Editing a nanobody against a UPF0033 domain-containing protein

Target, a UPF0033 domain-containing protein from Gammaproteobacteria: MSHQTLDMSGHNCPMPILKTKQALTAMNAKDTIEVICTDKGSTKDFIAFCNQTGNALISHSDQDNHFIFHIEKS

Starting nanobody (VHH): QVQLVESGGGLVQAGASLRLSCAASGSFDPDDIAAVGWYRQAPGKQRELVAAIIVPIGPINYADSVKGRFTISRDRAKNMVYLQMNSLKPEDTAVYYCNFIEEIDHELYESWGQGTQVTVSS

Computed backbone of the complex, before any changes:
């Protein structure tokens, strides 16, 4: 199992989702990724993305205008 | 290069429906399309996302102000993207832009249309 961090600060929809999709393609099952975003719509986007792709959104938070998503590859 | 042409805009009364179309042409591989979307810009405001499809997942992003009223769809075979706009309100008045994003060798490239005007009168 591996873990990586993807910093998408300053990027707007749909770029954080697209970069996350690219990263997940190269990952194995149970690998995890943290994605850092500053776009206000990110939570809605990542919830929808994970639901549609079957990857698990383990947790997410808002920290000082940063949104952090913890995703596990299914 | 993807060439994008929007159509279907116009002047309508509040409560009406419109269907916007975005025709994609030019030299591109449809398999390289990573996302398609509709954006709008009202006078004096920043361009805002209306709706997007992330390929192959489907529609995943609607602005809160249009959720339940607007529907994005894509016809991959015809290289068309649509925005069905129902229950139009004066605040939907804007120039609507189509956007395609290509993924080539892990790089993302945006293409934009010239826009189509939608005006909703009370």
């Amino acid at each position: 199992m591996s873990h990586q961090t993807l910093d998408m600060s300053g990027h707007n929809c749909p770029m954080p989702i697209l970069k996350t999709k690219q990263a997940l393609t190269a990952m194995n099952a149970k690998d995890t990724i943290e994605v850092i975003c500053t776009d206000k719509g990110s939570t809605k986007d990542f919830i929808a993305f994970c639901n549609q792709t079957g990857n698990a959104l383990i947790s997410h938070s808002d920290q000082d205008n940063h949104f952090i998503f913890h995703i596990e590859k299914s | 290069q993807v060439q994008l042409v929007e159509s279907g805009g116009g002047l309508v009364q509040a409560g009406a429906s419109l269907r916007l179309s975005c025709a994609a042409s030019g030299s591109f591989d449809p398999d390289d399309i990573a996302a398609v979307g509709w954006y709008r810009q009202a006078p004096g405001k920043q361009r805002e996302l209306v709706a997007a499809i992330i390929v192959p997942i489907g529609p995943i992003n609607y602005a809160d102000s249009v959720k339940g009223r607007f529907t994005i769809s894509r016809d991959r075979a015809k290289n068309m993207v649509y925005l069905q706009m129902n229950s139009l309100k004066p605040e939907d008045t804007a120039v609507y832009y189509c956007n395609f994003i290509e993924e080539i060798d892990h790089e993302l490239y945006e293409s934009w249309g010239q826009g189509t005007q939608v005006t909703v009168s009370s």

The site includes the target's loop residues C13 and P14, a helical stretch carrying I17, L18, K21 and Q22, and another carrying K44, D45 and F49. It offers hydrophobic surface mixed with charged side chains. Numbering is sequential along each chain and follows no antibody scheme. All structures and binding effects here are computed, not measured. Each step edits the template, the best design so far.

Step 1 is P56->F in CDR2, where the proline only grazes target K21. Predicted binding is stronger, and F56 enters the template. The ring lies against target I17, L18, K21, F49 and T53, and binder E103 gains a salt bridge to target K21. Phenylalanine probably covers hydrophobic surface that proline cannot reach.

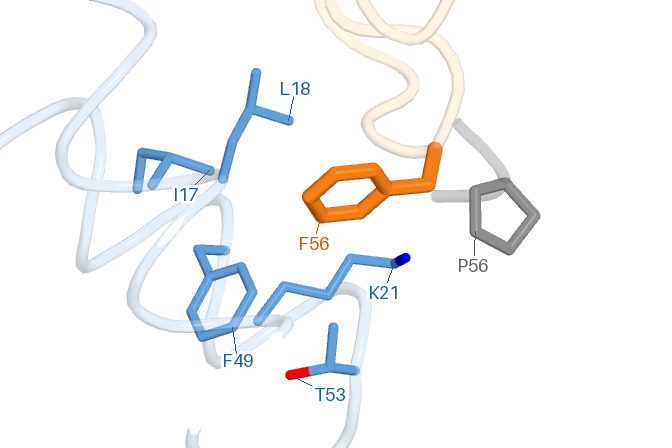
P56->F with the old side chain in gray, the new one in orange, and target I17, L18, K21, F49 and T53 in blue. These views use one predicted model apiece and draw its polar contacts as dashes; only those that persist from model to model count as bonds in the text.

Step 2 is L108->F in CDR3, where the leucine rests on target M15, L18, K19 and Q22. The variant scores level with the template, so L108 stays. Phenylalanine meets the same residues, while binder E103 loses its salt bridge. The extra bulk seems to add little.

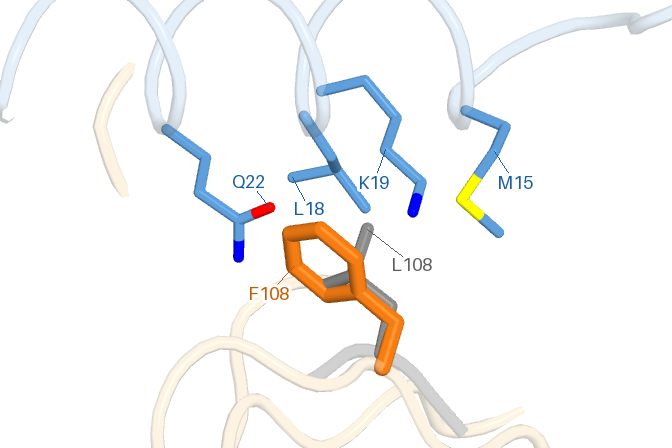
L108->F beside target M15, L18, K19 and Q22.

Step 3 tries L108->S on the same leucine and its patch around target L18. The result is a predicted loss. Serine hydrogen-bonds to target Q22 but gives up the packing, and the backbone of binder H106 loses its own bond to that glutamine. A small polar group apparently cannot replace the hydrophobic cover.

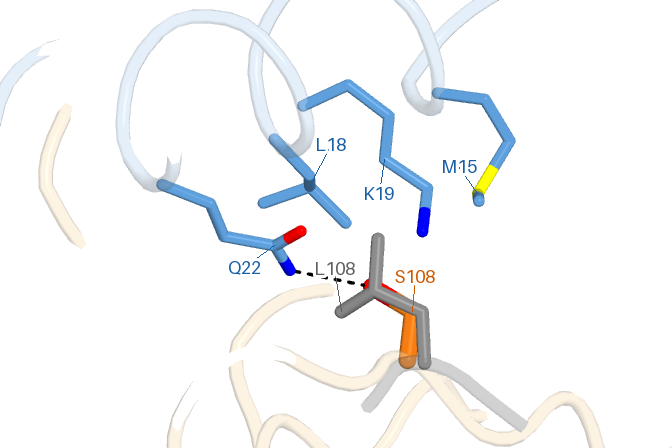
L108->S beside target M15, L18, K19 and Q22.

Step 4 combines I54->L, I57->T and L108->I. In CDR2, I54 touches target P14 and I17, and I57 touches target F49; L108 sits as before. The combination scores below the template. L54 trades target I17 for C13 and D45, T57 meets target A48, F49 and Q52, and I108 lets go of target Q22. Side-chain shape may matter as well as hydrophobicity, but no edit is isolated.

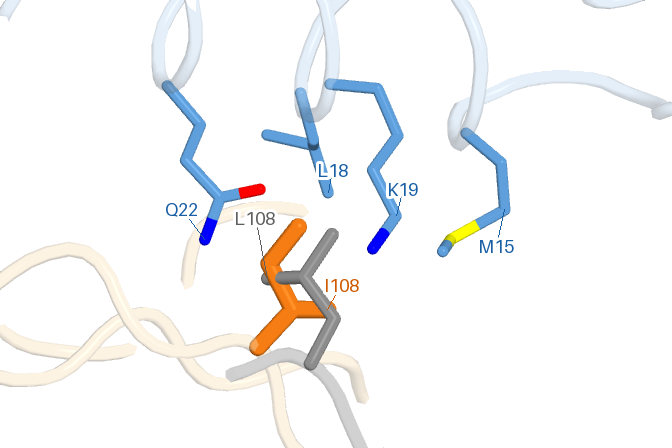
L108->I with target M15, L18, K19 and Q22.

Step 5 is P59->T in CDR2, replacing a proline that scarcely reaches target Q52. The predicted gain is large, and T59 is carried forward. Threonine sits against target K44 and D45 and hydrogen-bonds to the aspartate, which binder I54 and I57 now touch too. Proline has no hydrogen-bond donor, so giving that carboxylate a partner is a likely cause; a freer backbone may also help.

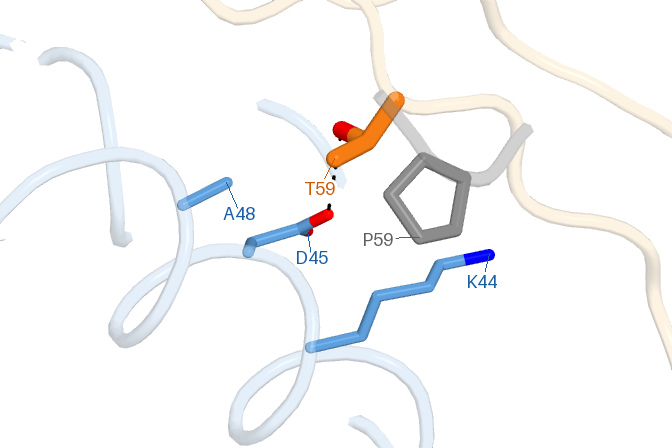
P59->T near target K44, D45 and A48, with the old binder laid onto the new pose.

Step 6 makes A35->Y, I54->W and F56->E. A35 in CDR1 touches target P14, I54 touches target C13, P14, I17 and D45, and F56 covers target L18, K21 and F49. Predicted binding is much weaker. The pose shifts, with Y35 still on target P14 and W54 on target P14, I17 and L18. E56 forms a salt bridge to target K21 but loses the ring's other contacts. Crowding and lost hydrophobic cover could both contribute.

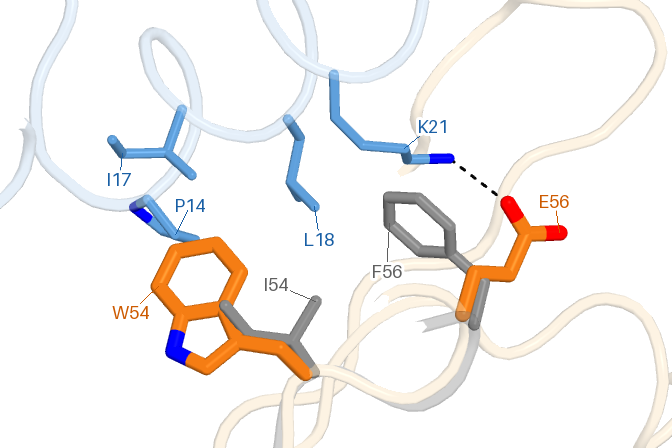
I54->W and F56->E near target P14, I17, L18 and K21, with the old binder laid onto the new pose.

Step 7 is A35->V, at the alanine resting on target P14. It scores below the template and is set aside. Valine also reaches target L18, but binder A34 loses that leucine and binder I101 loses target P14. In this setting the larger residue may displace its neighbors' contacts.

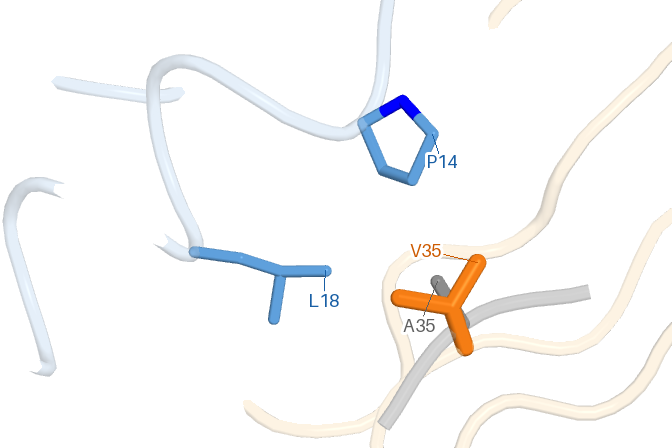
A35->V with target P14 and L18.

Step 8 tries L108->F on the current template, where the leucine touches target L18 and K19. Predicted binding is about unchanged, and the edit is not kept. The ring meets target L18 and Q22, and binder E107 gains a hydrogen bond to the latter, while binder A34 loses target L18. This looks like an even trade.

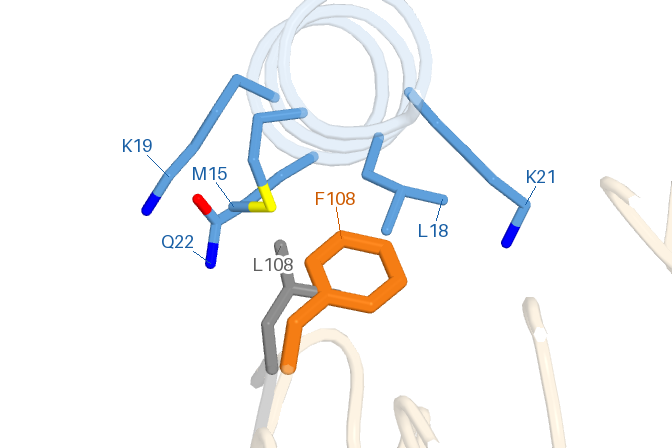
L108->F among target M15, L18, K19, K21 and Q22.

Step 9 combines N61->P, I101->T and E110->Y. N61 in CDR2 touches target C13 and hydrogen-bonds to target D45. In CDR3, I101 lies on target P14 and L18, and E110 brushes target M15. A large predicted loss follows. P61 cannot donate the hydrogen bond, T101 keeps only target L18, and Y110 settles on target M15. Binder I54 and T59 lose target D45 and K44 respectively, so a disturbed CDR2 is plausible, though the edits cannot be separated.

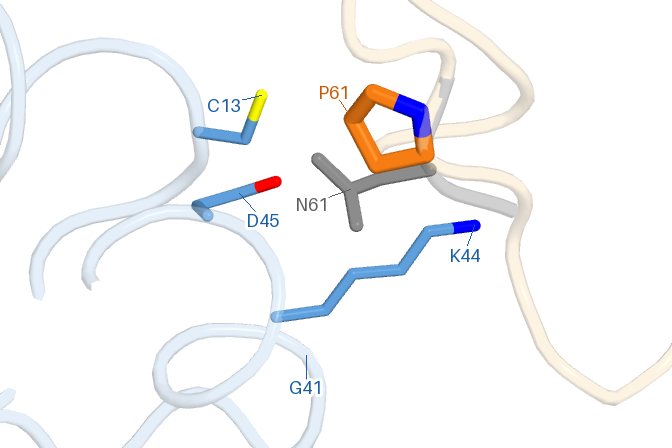
N61->P with target C13, G41, K44 and D45.

Step 10 makes A35->V, H106->G and L108->E. A35 touches target P14, H106 in CDR3 touches target T25 and bonds through its backbone to target Q22, and L108 covers target L18 and K19. The variant scores far below the template. V35 adds target L18, G106 nearly leaves the interface, and E108 keeps only target L18. A carboxylate against that leucine may be costly, on top of a valine that already scores lower alone.

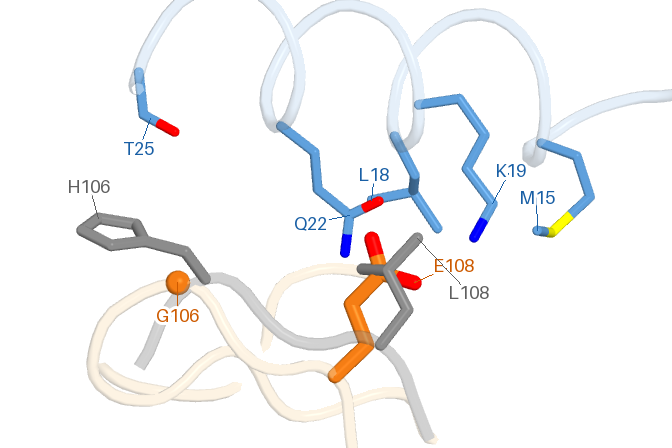
L108->E and H106->G with target M15, L18, K19, Q22 and T25.

Step 11 combines I54->P, N61->T and E103->D. I54 lies on target C13, P14, I17 and D45, N61 bonds to target D45, and E103 in CDR3 pairs with target K21. Predicted binding is far weaker. No reliable pose emerges, so contacts cannot explain the result. Proline may distort CDR2, and the shorter polar side chains may miss their partners.

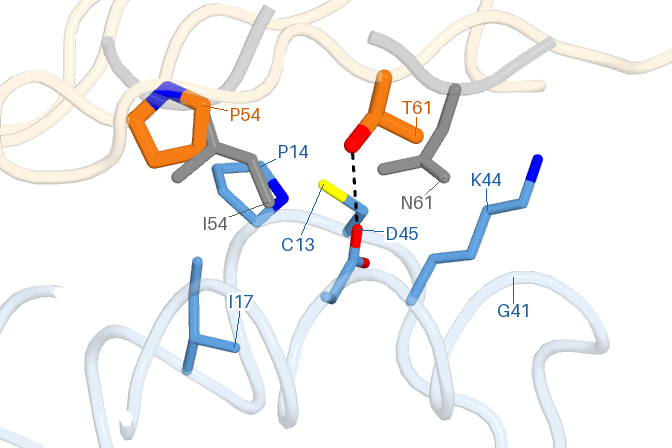
I54->P and N61->T with target C13, P14, I17, G41, K44 and D45.

Step 12 makes A35->V, A52->L and L108->F. A35 touches target P14, A52 in CDR2 hardly reaches target C13, and L108 covers target L18 and K19. The variant scores above the template, and all three edits are adopted. L52 nestles against target C13 and P14, V35 against target P14 and L18, and F108 against target L18. Binder Y39 loses its hydrogen bond to the backbone of target C13. Since V35 alone is a predicted loss and F108 alone is neutral, space filled by L52 may be the difference, but it could depend on the other edits.

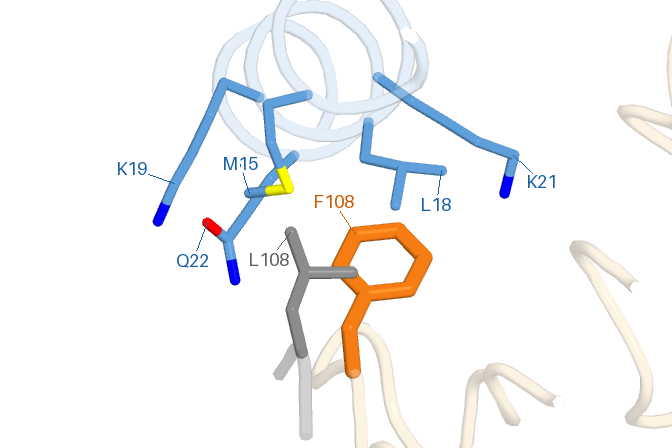
L108->F with target M15, L18, K19, K21 and Q22.

Step 13 is I57->F, where the isoleucine now contacts target I17, D45, A48 and F49. The predicted loss is large. The ring keeps target I17 and F49 but exchanges D45 and A48 for Q52, and binder I54, F56 and T59 all lose contacts. It is probably too bulky for the loop to stay well seated.

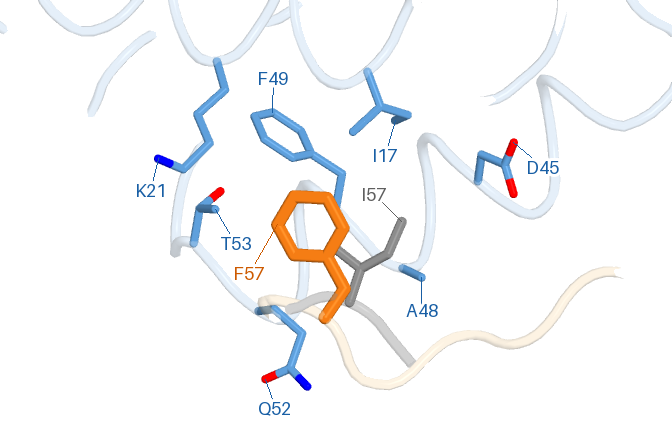
I57->F among target I17, K21, D45, A48, F49, Q52 and T53.

Step 14 combines L52->A, I57->L and I101->V. L52 covers target C13 and P14, I57 sits as before, and I101 touches target L18. Predicted binding is weaker. A52 and V101 make only marginal contact, while L57 loses target I17 and gains a backbone hydrogen bond to target Q52. Binder Y39 recovers its bond, but thinner hydrophobic packing seems to outweigh these additions.

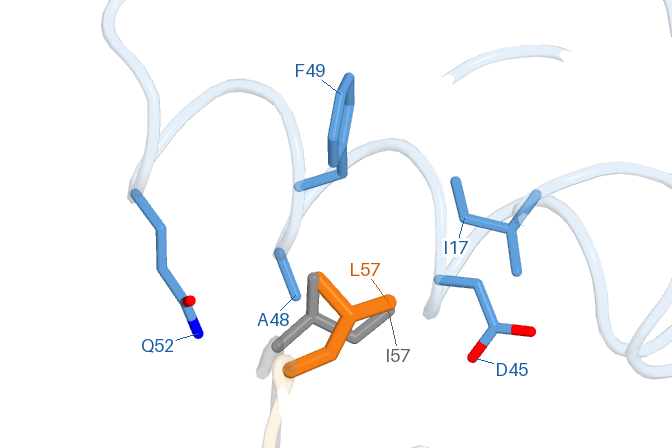
I57->L with target I17, D45, A48, F49 and Q52.

Step 15 is E107->D in CDR3, where the glutamate just skims target Q22. It scores about even, and E107 stays. Aspartate hydrogen-bonds to that glutamine, perhaps gaining little because water competes for the same groups.

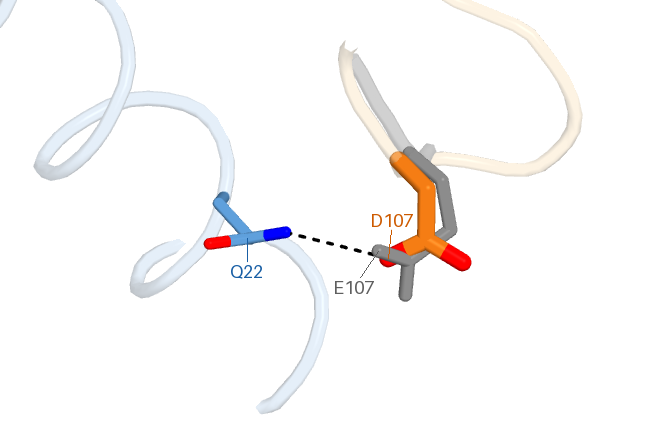
E107->D beside target Q22.

Step 16 is H106->G, at the histidine that touches target T25 and bonds through its backbone to target Q22. There is no clear predicted change, and the template stands. Glycine loses the side-chain contact but keeps the bond, suggesting that the ring is dispensable here.

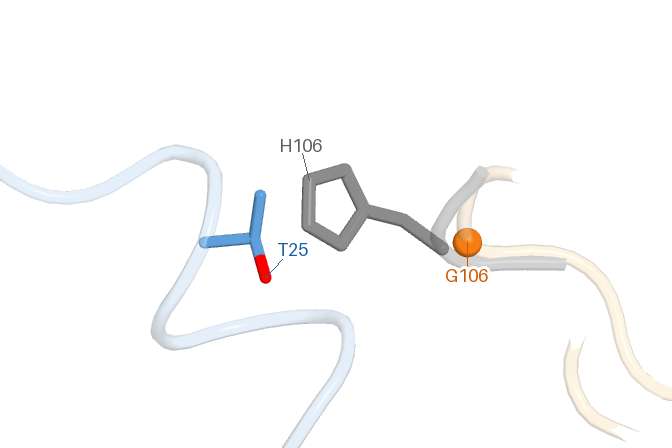
H106->G beside target T25.

Step 17 is T59->R, where threonine lies on target K44 and D45 and hydrogen-bonds to the latter. Predicted binding holds steady, so T59 remains. Arginine forms a salt bridge to target D45 and reaches target A48, but binder I60 loses a backbone hydrogen bond to target K44. Either donor appears to satisfy the aspartate.

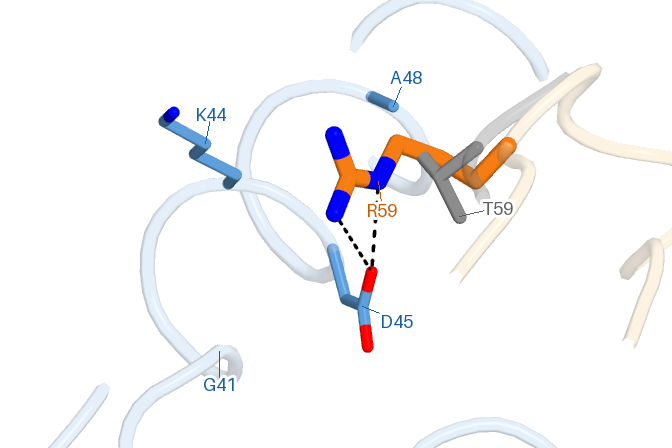
T59->R with target G41, K44, D45 and A48.

The best design is the template from step 12, which carries A35->V, A52->L, P56->F, P59->T and L108->F and has far stronger predicted binding than the start: QVQLVESGGGLVQAGASLRLSCAASGSFDPDDIAVVGWYRQAPGKQRELVALIIVFIGTINYADSVKGRFTISRDRAKNMVYLQMNSLKPEDTAVYYCNFIEEIDHEFYESWGQGTQVTVSS

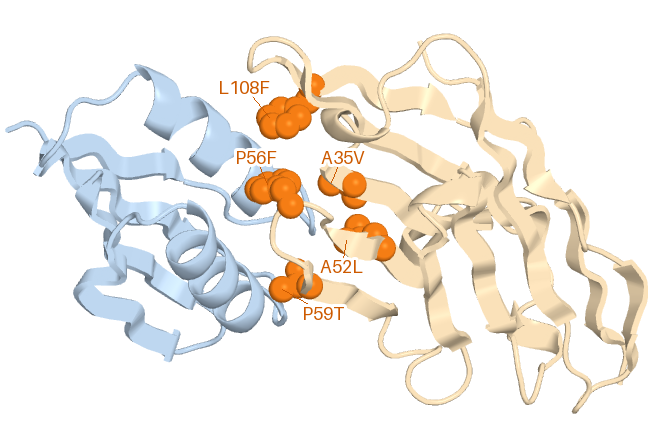
The whole final complex, with the target pale blue, the binder pale orange and side chains that differ from the start as orange spheres.

Against this target, the predictions favor an interface carried mainly by CDR2. The clearest single-edit evidence supports an aromatic ring at binder position 56, over target I17, L18, K21 and F49, and a hydrogen-bond donor, threonine or arginine, at binder position 59 facing target D45. Isoleucine suits binder position 57 much better than phenylalanine. Combined edits suggest, less firmly, keeping binder L52 and I54 against target P14, and binder N61 as another partner for target D45.

In CDR3, the favored design places I101 on target L18 and pairs E103 with target K21, though neither is tested alone. Leucine or phenylalanine serves at binder position 108, while G106 and D107 are each tolerated. The predictions argue against serine at binder position 108, an aromatic ring at 57, and V35 on its own. They also disfavor the combinations that put proline at 54 or 61, or glutamate at 56 or 108. Added polar contacts do not make up for lost hydrophobic packing in these variants.